# Designing a minibinder for a PD-(D/E)XK motif protein

The target is a PD-(D/E)XK motif protein from Xanthomonadales.

Target sequence: MGPPEIRGLIGELIVLERLVDSVGAIAALHAWVAPDDHPQDFALNTSIIEVKTRVSGARPRVQISSLEQLESAHLPINLVVVELVPSSGSSSFSLNDIVDRVLSRFDEIGAEAREATEAALAARGYLRLDAYSVEHYTVAGIRAFAVGEEFPRLIRSTINHAVCEASYALDLTALASFERLLIEVIPEGTKN

Starting binder: MSLREKVEELVKEYVKGDKKPRILFNPEKKDEIVAYVSYKDEDGRLVFLIVYVEDGKLKIKRQN

A model of the two together, with the target as the first chain:
């Protein structure tokens, strides 16, 4: 994986960890559908999450890579934007660090949970390489946006049918009216 | 039969054909859910099921 794919997986794993705290480890792993070639990253009982990762200081935009990413027939979509800061401090992490942290959490559940998580990581394109320990990050913030009817997007159901594929960038500064509290998208869990 | 074998049998009966469902057992038992099940239907859409305990019996239902 190159740097954009590395950061994309980091963003998905950050959201996965939040979902583990919100709905439980197995429910969170079940919801993580990006490894299954799903157009979105997470499919929860009541909503869908598409994760985008950006680096602080970059232009305030996110890339939408298909007509399918922001369209769902039956569930509302939330766009979750993870902002990373390149960092070298003791609280920073690499891709290998967050993978190890995630695997340790599922190992606490049991060997089968760990194995299922390893399989999901492999399907997502992760193989452990020393190169994935080089770049370190901290999380500067996580923002959530409701992808409603008025949300600026290109979707297959309304676009000219001659357009078979699309890739485009959204200006985050233009999305302010769609912003939600993250806790509304990923609620704090209660322990059972 | 073990709980795992009962869950696997219930899933096999519910999910007809060669769908190859993925079963994730839930030792946390949150919300009385014993397992989460997913598979792709003939159209390639993800189907989500839960296996749960109600009145001392295992039941299965669709989430989506």
């Amino acid at each position: 994986m190159g740097p954009p794919e590395i950061r994309g997986l980091i963003g998905e794993l950050i959201v996965l960890e939040r979902l583990v705290d919100s709905v439980g480890a197995i429910a969170a792993l079940h919801a993580w559908v990006a490894p299954d070639d799903h157009p979105q990253d997470f499919a929860l009982n009541t909503s869908i999450i598409e994760v985008k990762t950006r680096v602080s200081g970059a232009r305030p935009r996110v890339q939408i890579s298909s007509l399918e990413q922001l369209e769902s027939a039956h569930l509302p979509i939330n766009l979750v934007v993870v902002e990373l800061v390149p960092s070298s401090g003791s609280s920073s992490f690499s891709l290998n660090d967050i993978v190890d942290r995630v695997l340790s959490r599922f190992d606490e559940i049991g060997a089968e949970a760990r194995e299922a998580t390893e399989a999901a990581l492999a399907a997502r394109g992760y193989l452990r390489l020393d190169a994935y320990s080089v770049e370190h990050y901290t999380v500067a913030g996580i923002r959530a946006f409701a992808v409603g009817e008025e949300f600026p997007r290109l979707i297959r159901s309304t676009i000219n049918h001659a357009v078979c594929e699309a890739s485009y960038a959204l200006d985050l500064t233009a999305l302010a009216s769609f912003e939600r509290l993250l806790i509304e998208v990923i609620p704090e869990g209660t322990k059972n | 039969m073990s709980l795992r074998e009962k869950v696997e049998e219930l899933v096999k009966e519910y999910v007809k054909g060669d769908k190859k469902p993925r079963i994730l057992f839930n030792p946390e038992k949150k919300d009385e859910i014993v397992a989460y099940v997913s598979y792709k239907d003939e159209d390639g859409r993800l189907v989500f099921l839960i296996v749960y305990v109600e009145d001392g019996k295992l039941k299965i239902k669709r989430q989506n």

All structures and binding effects here are computed, so they are plausible estimates rather than measurements.

## L46->V and Q63->L

Problem: What happens when L46->V, in the binder's third strand, accompanies Q63->L near its C-terminus?

Solution: The predicted loss is large. L46 originally packs against target V33 and H38, while Q63 grazes target H30 and N45. The variant cannot be placed reliably, so neither change can be singled out. The starting design remains the incumbent, the best so far.

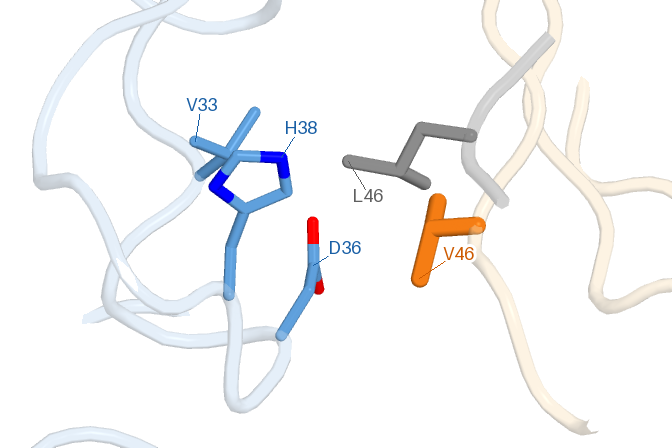
L46->V beside target V33, D36 and H38, with the old side chain gray, the new one orange and target residues blue. In every panel, a dashed line is a polar contact in that particular model; a bond that most other predictions lack is treated as absent in the text.

## F48->L

Problem: How does the binder's third strand respond to F48->L?

Solution: This is a large predicted gain. Phenylalanine lies against target H30, V33 and A43, and leucine keeps only H30 and V33. The smaller side chain may fit this spot more comfortably while staying hydrophobic. The variant becomes the incumbent.

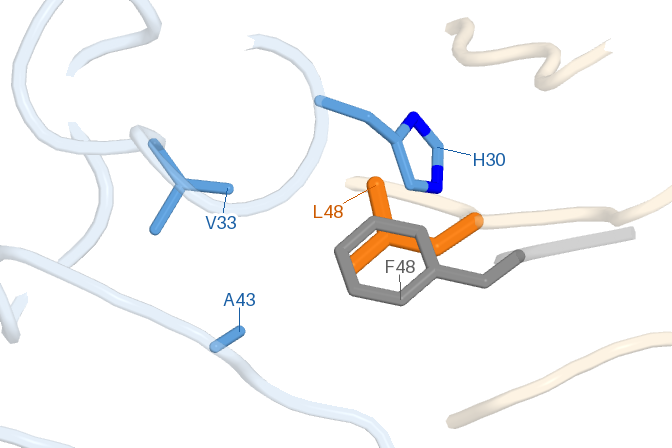
F48->L with target H30, V33 and A43.

## L46->V

Problem: With binder L48 in place, what does L46->V do alone?

Solution: It is expected to hurt. Leucine now reaches target V33, D36 and H38, but valine reaches only H38, probably because it is shorter. Binder K40 gains packing with target D36 and a salt bridge to D37, while binder N26 leaves target I26. The incumbent stays.

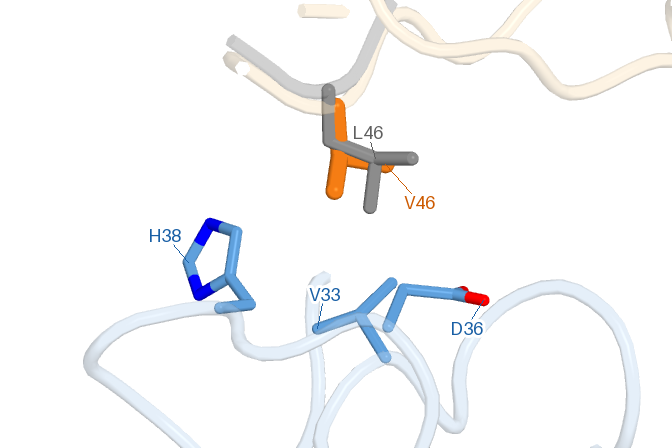
L46->V with target V33, D36 and H38.

## K30->N and D31->S

Problem: What follows from K30->N and D31->S, which remove two charges from a binder loop?

Solution: The predicted effect is positive, and both changes carry forward. K30 only brushes target S22, V23 and T190, and D31, N30 and S31 make no lasting contact.

Elsewhere, binder P27 moves from target I109 to I26, and binder K40 packs against target D36. Binder L24 loses target H30, and binder N26 loses target I26. The benefit may be indirect and cannot be assigned to either change.

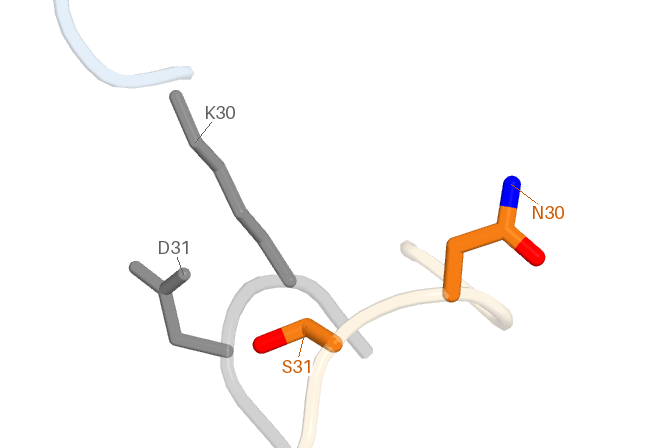
K30->N and D31->S, with the old binder laid onto the new pose and no target residue close enough to draw.

## K40->R

Problem: What does K40->R, which preserves the positive charge, do in the binder's second strand?

Solution: The result is a predicted loss. Lysine hydrogen-bonds to the backbone of target D36 and packs against that residue. Arginine keeps the bond but loses the packing, suggesting that shape matters alongside charge. The incumbent keeps K40.

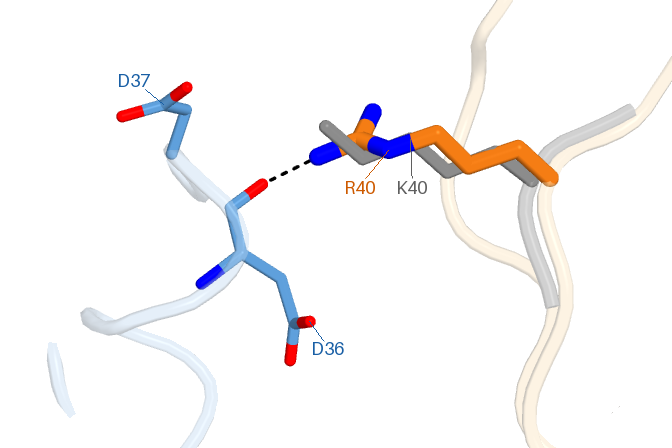
K40->R with target D36 and D37.

## K40->E

Problem: What if K40->E reverses the charge at this binder position?

Solution: It is expected to hurt badly, and lysine stays. Glutamate loses both the hydrogen bond and the packing with target D36. Its carboxylate cannot donate that bond and is probably repelled by the acidic target pair D36 and D37.

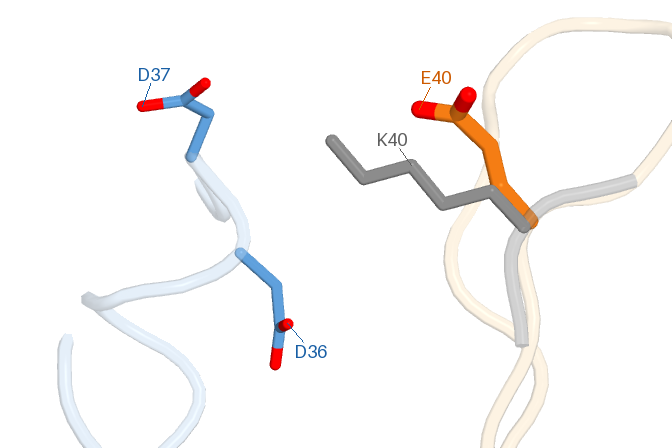
K40->E with target D36 and D37.

## R22->I

Problem: How does R22->I fare in the binder's first strand?

Solution: The predicted effect is strongly negative, so the incumbent stands. Arginine only skims target L29 and H30. Isoleucine makes no lasting contact, though binder L24 picks up target A116. These small differences do not explain so large a loss.

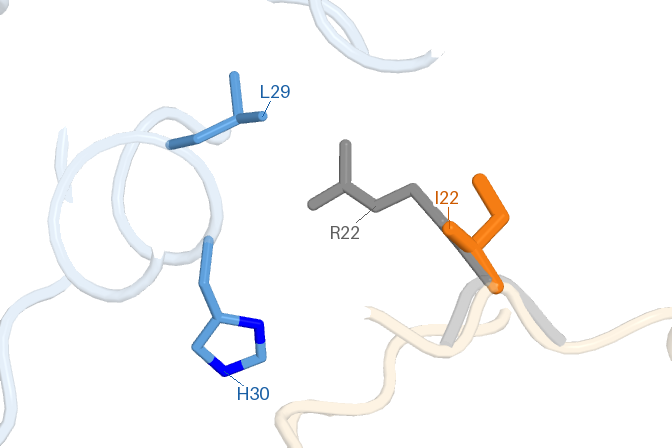
R22->I with target L29 and H30.

## R22->T

Problem: What about R22->T, which puts a small polar residue at the same binder site?

Solution: This too is a large predicted loss, and R22 stays. Threonine also gives up the light contact with target L29 and H30. Since both polar and hydrophobic replacements suffer, arginine's length or charge may matter.

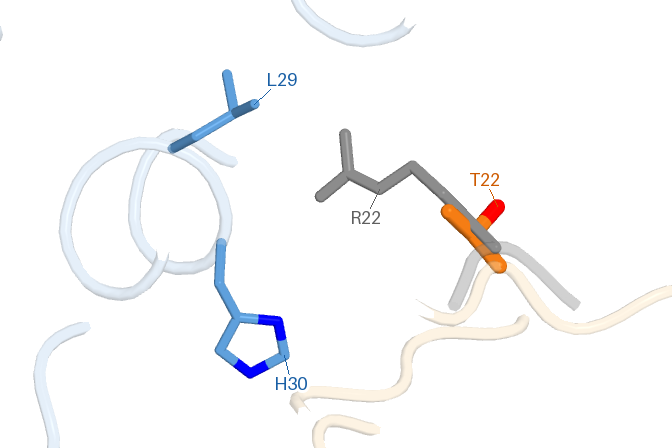
R22->T with target L29 and H30.

## R22->P and L24->I

Problem: What comes of pairing R22->P with L24->I in the binder's first strand?

Solution: The pair is expected to hurt greatly and is dropped. In the incumbent, L24 rests on target I26 and L29, but the variant has no dependable placement. Proline can disrupt a strand, though the other R22 replacements also suffer, so the role of L24->I is unknown.

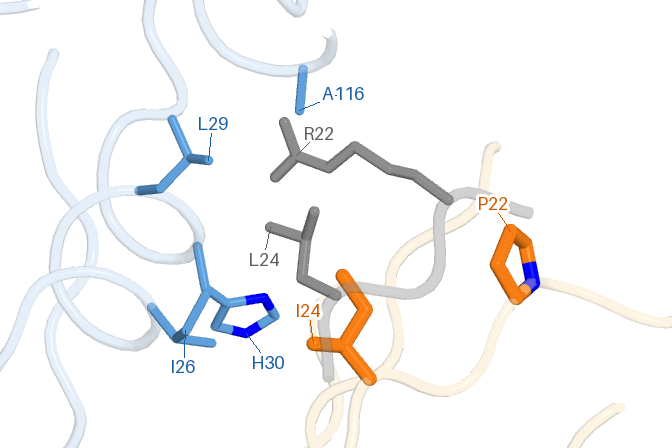
R22->P and L24->I with target I26, L29, H30 and A116.

## F25->Y and K40->R

Problem: How does the binder do with F25->Y in its first strand alongside K40->R?

Solution: A predicted loss leaves the incumbent in place. Either aromatic residue just grazes target I26. R40 again keeps the backbone bond to target D36 without the packing. The outcome resembles K40->R alone, so the added hydroxyl offers no evident rescue.

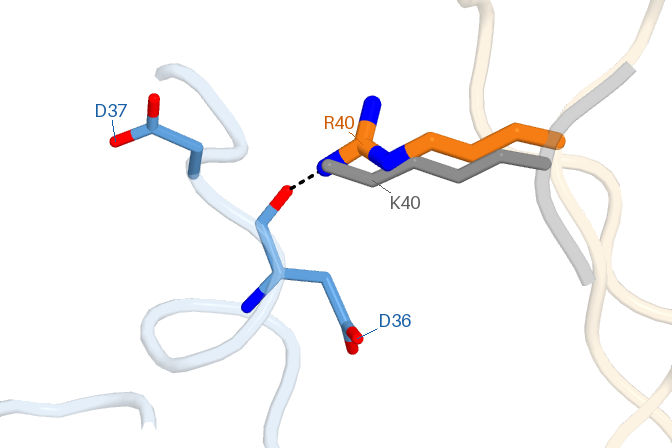
K40->R with target D36 and D37.

## F25->Y and K40->N

Problem: What if the binder's F25->Y comes with K40->N instead?

Solution: The predicted effect is strongly negative, and neither change is kept. Y25 still skims target I26, while N40 loses the hydrogen bond and hardly meets target D36. Compared with the Y25 and R40 variant, this suggests that a short, neutral side chain suits the acidic loop less well.

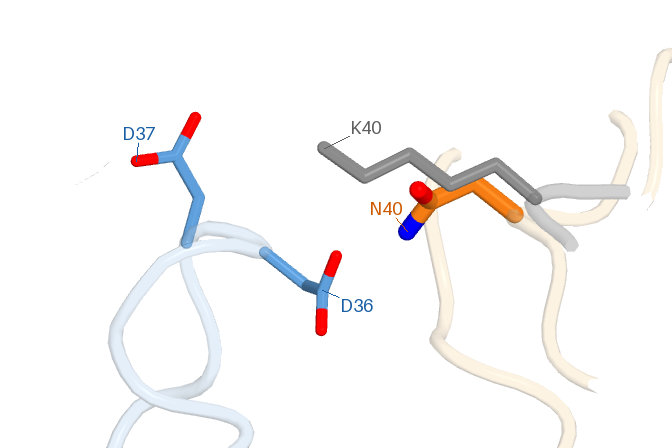
K40->N with target D36 and D37.

## R4->N and Y36->T

Problem: What do R4->N in the binder's helix and Y36->T in its second strand do together?

Solution: They bring a large predicted loss and are discarded. R4 forms a salt bridge with target E112, and Y36 covers target I26, A27 and H30. Without that charge and that broad ring, no reliable pose emerges. Either change, or both, could be responsible.

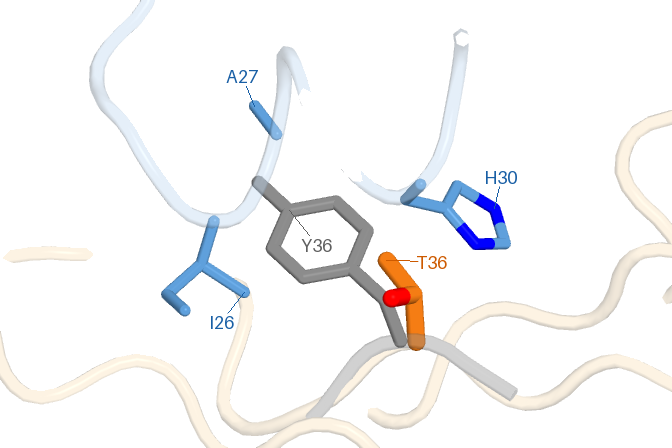
Y36->T with target I26, A27 and H30, the variant laid onto the earlier design's pose.

## F25->Y and L48->D

Problem: How does the binder respond to F25->Y combined with L48->D?

Solution: The variant is expected to hurt severely, so the incumbent holds. Y25 still only brushes target I26. D48 packs against target H30 and hydrogen-bonds to it, but loses V33.

Binder R22 gains a bond to the backbone of target H30, and binder L24 packs against H30. Meanwhile, binder Q63 loses its bond to H30, and binder L46 leaves target D36. A charge beside hydrophobic V33 is the likely cost, though L48->D is not tested alone.

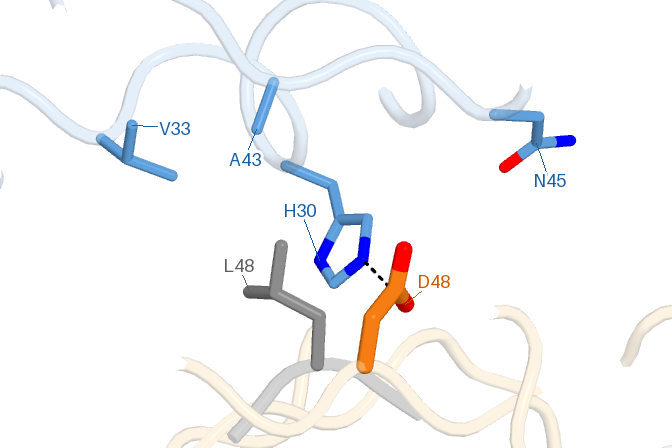
L48->D with target H30, V33, A43 and N45.

## L46->K

Problem: What does L46->K, adding a positive charge to the binder's third strand, achieve?

Solution: The predicted loss is large, and L46 stays. Lysine packs against target D36 and forms a salt bridge with it, but gives up V33 and H38. Binder K40 loses its backbone bond to D36, and binder L24 trades target L29 for A116. As with valine, the lost V33 packing may matter, and the two lysines may also compete for D36.

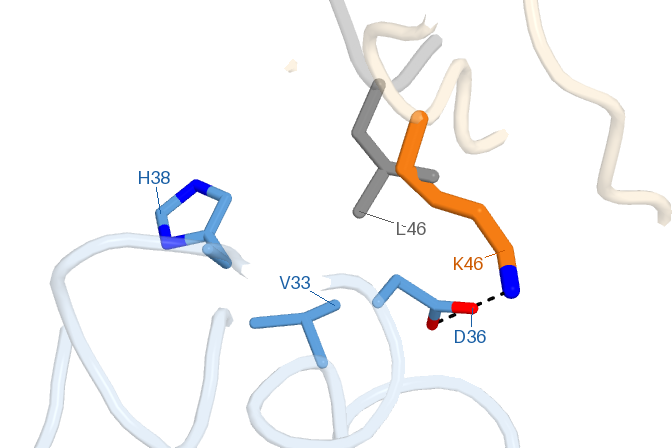
L46->K with target V33, D36 and H38.

## K6->E and V53->K

Problem: What is the effect of K6->E in the binder's helix with V53->K in its third strand?

Solution: The pair is expected to help, and this variant becomes the incumbent. Neither position has a lasting target contact before or after, so the contacts do not explain the gain. An effect on the binder's own fold or charge distribution is possible.

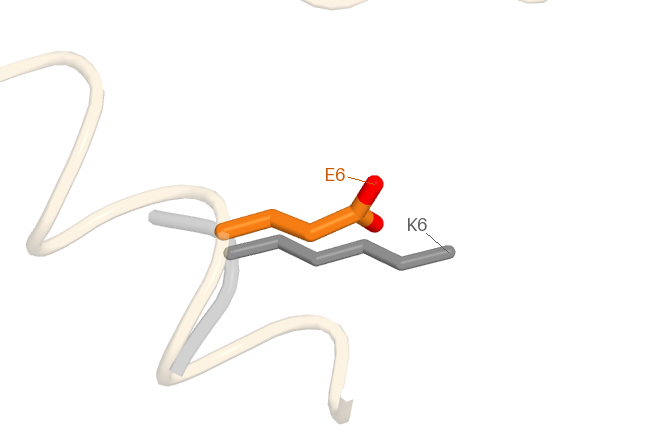
K6->E, with no target residue close enough to draw.

## L24->H and L46->M

Problem: What happens when L24->H and L46->M replace two of the binder's strand leucines?

Solution: The predicted effect is sharply negative, and both leucines stay. L24 packs against target I26, L29 and H30, and L46 against target V33, D36 and H38. The variant has no trustworthy pose. Polar histidine or flexible methionine may fit poorly, but their effects cannot be separated.

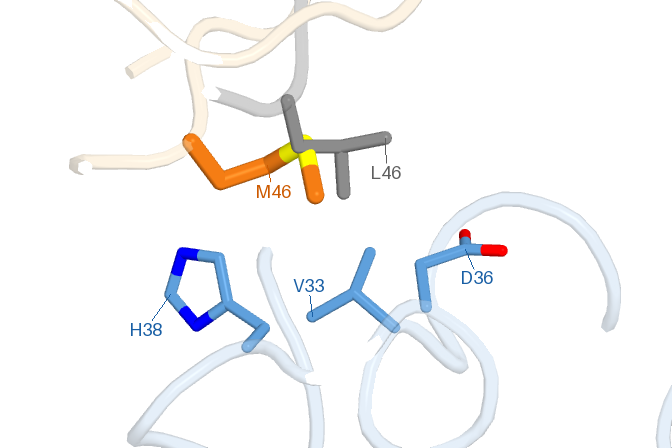
L46->M with target V33, D36 and H38.

## The resulting design

The best design carries K6->E, K30->N, D31->S, F48->L and V53->K. It shows a large predicted gain over the start, and its interface is modelled with confidence.

Final binder: MSLREEVEELVKEYVKGDKKPRILFNPEKNSEIVAYVSYKDEDGRLVLLIVYKEDGKLKIKRQN

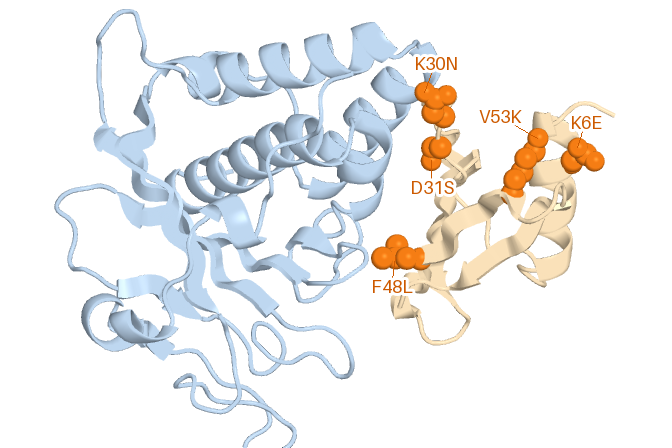
The whole final complex, with the target pale blue, the binder pale orange and side chains that differ from the start as orange spheres.

## What this target wants

The predictions favor hydrophobic cover over the target's helical patch at I26, A27, L29 and H30, and over neighboring V33. Binder L24, P27, Y36, L46 and L48 supply it. Leucine is favored over phenylalanine at position 48, and over valine or lysine at 46, where it also reaches target D36 and H38. Evidence for L24 and Y36 is less direct, since they change only in paired variants.

The target's acidic loop favors lysine at binder position 40, where it bonds to the backbone of D36, packs against it and forms a salt bridge with D37. Binder R4 pairs with target E112, and binder Q63 hydrogen-bonds to target H30, though neither is tested alone. Binder R22 is worth keeping despite its light contact.

The predictions argue against acidic or short side chains at binder position 40, and against trading hydrophobic packing at 46 or 48 for a charged contact. They also favor exploring positions with little direct contact, where paired changes bring predicted gains.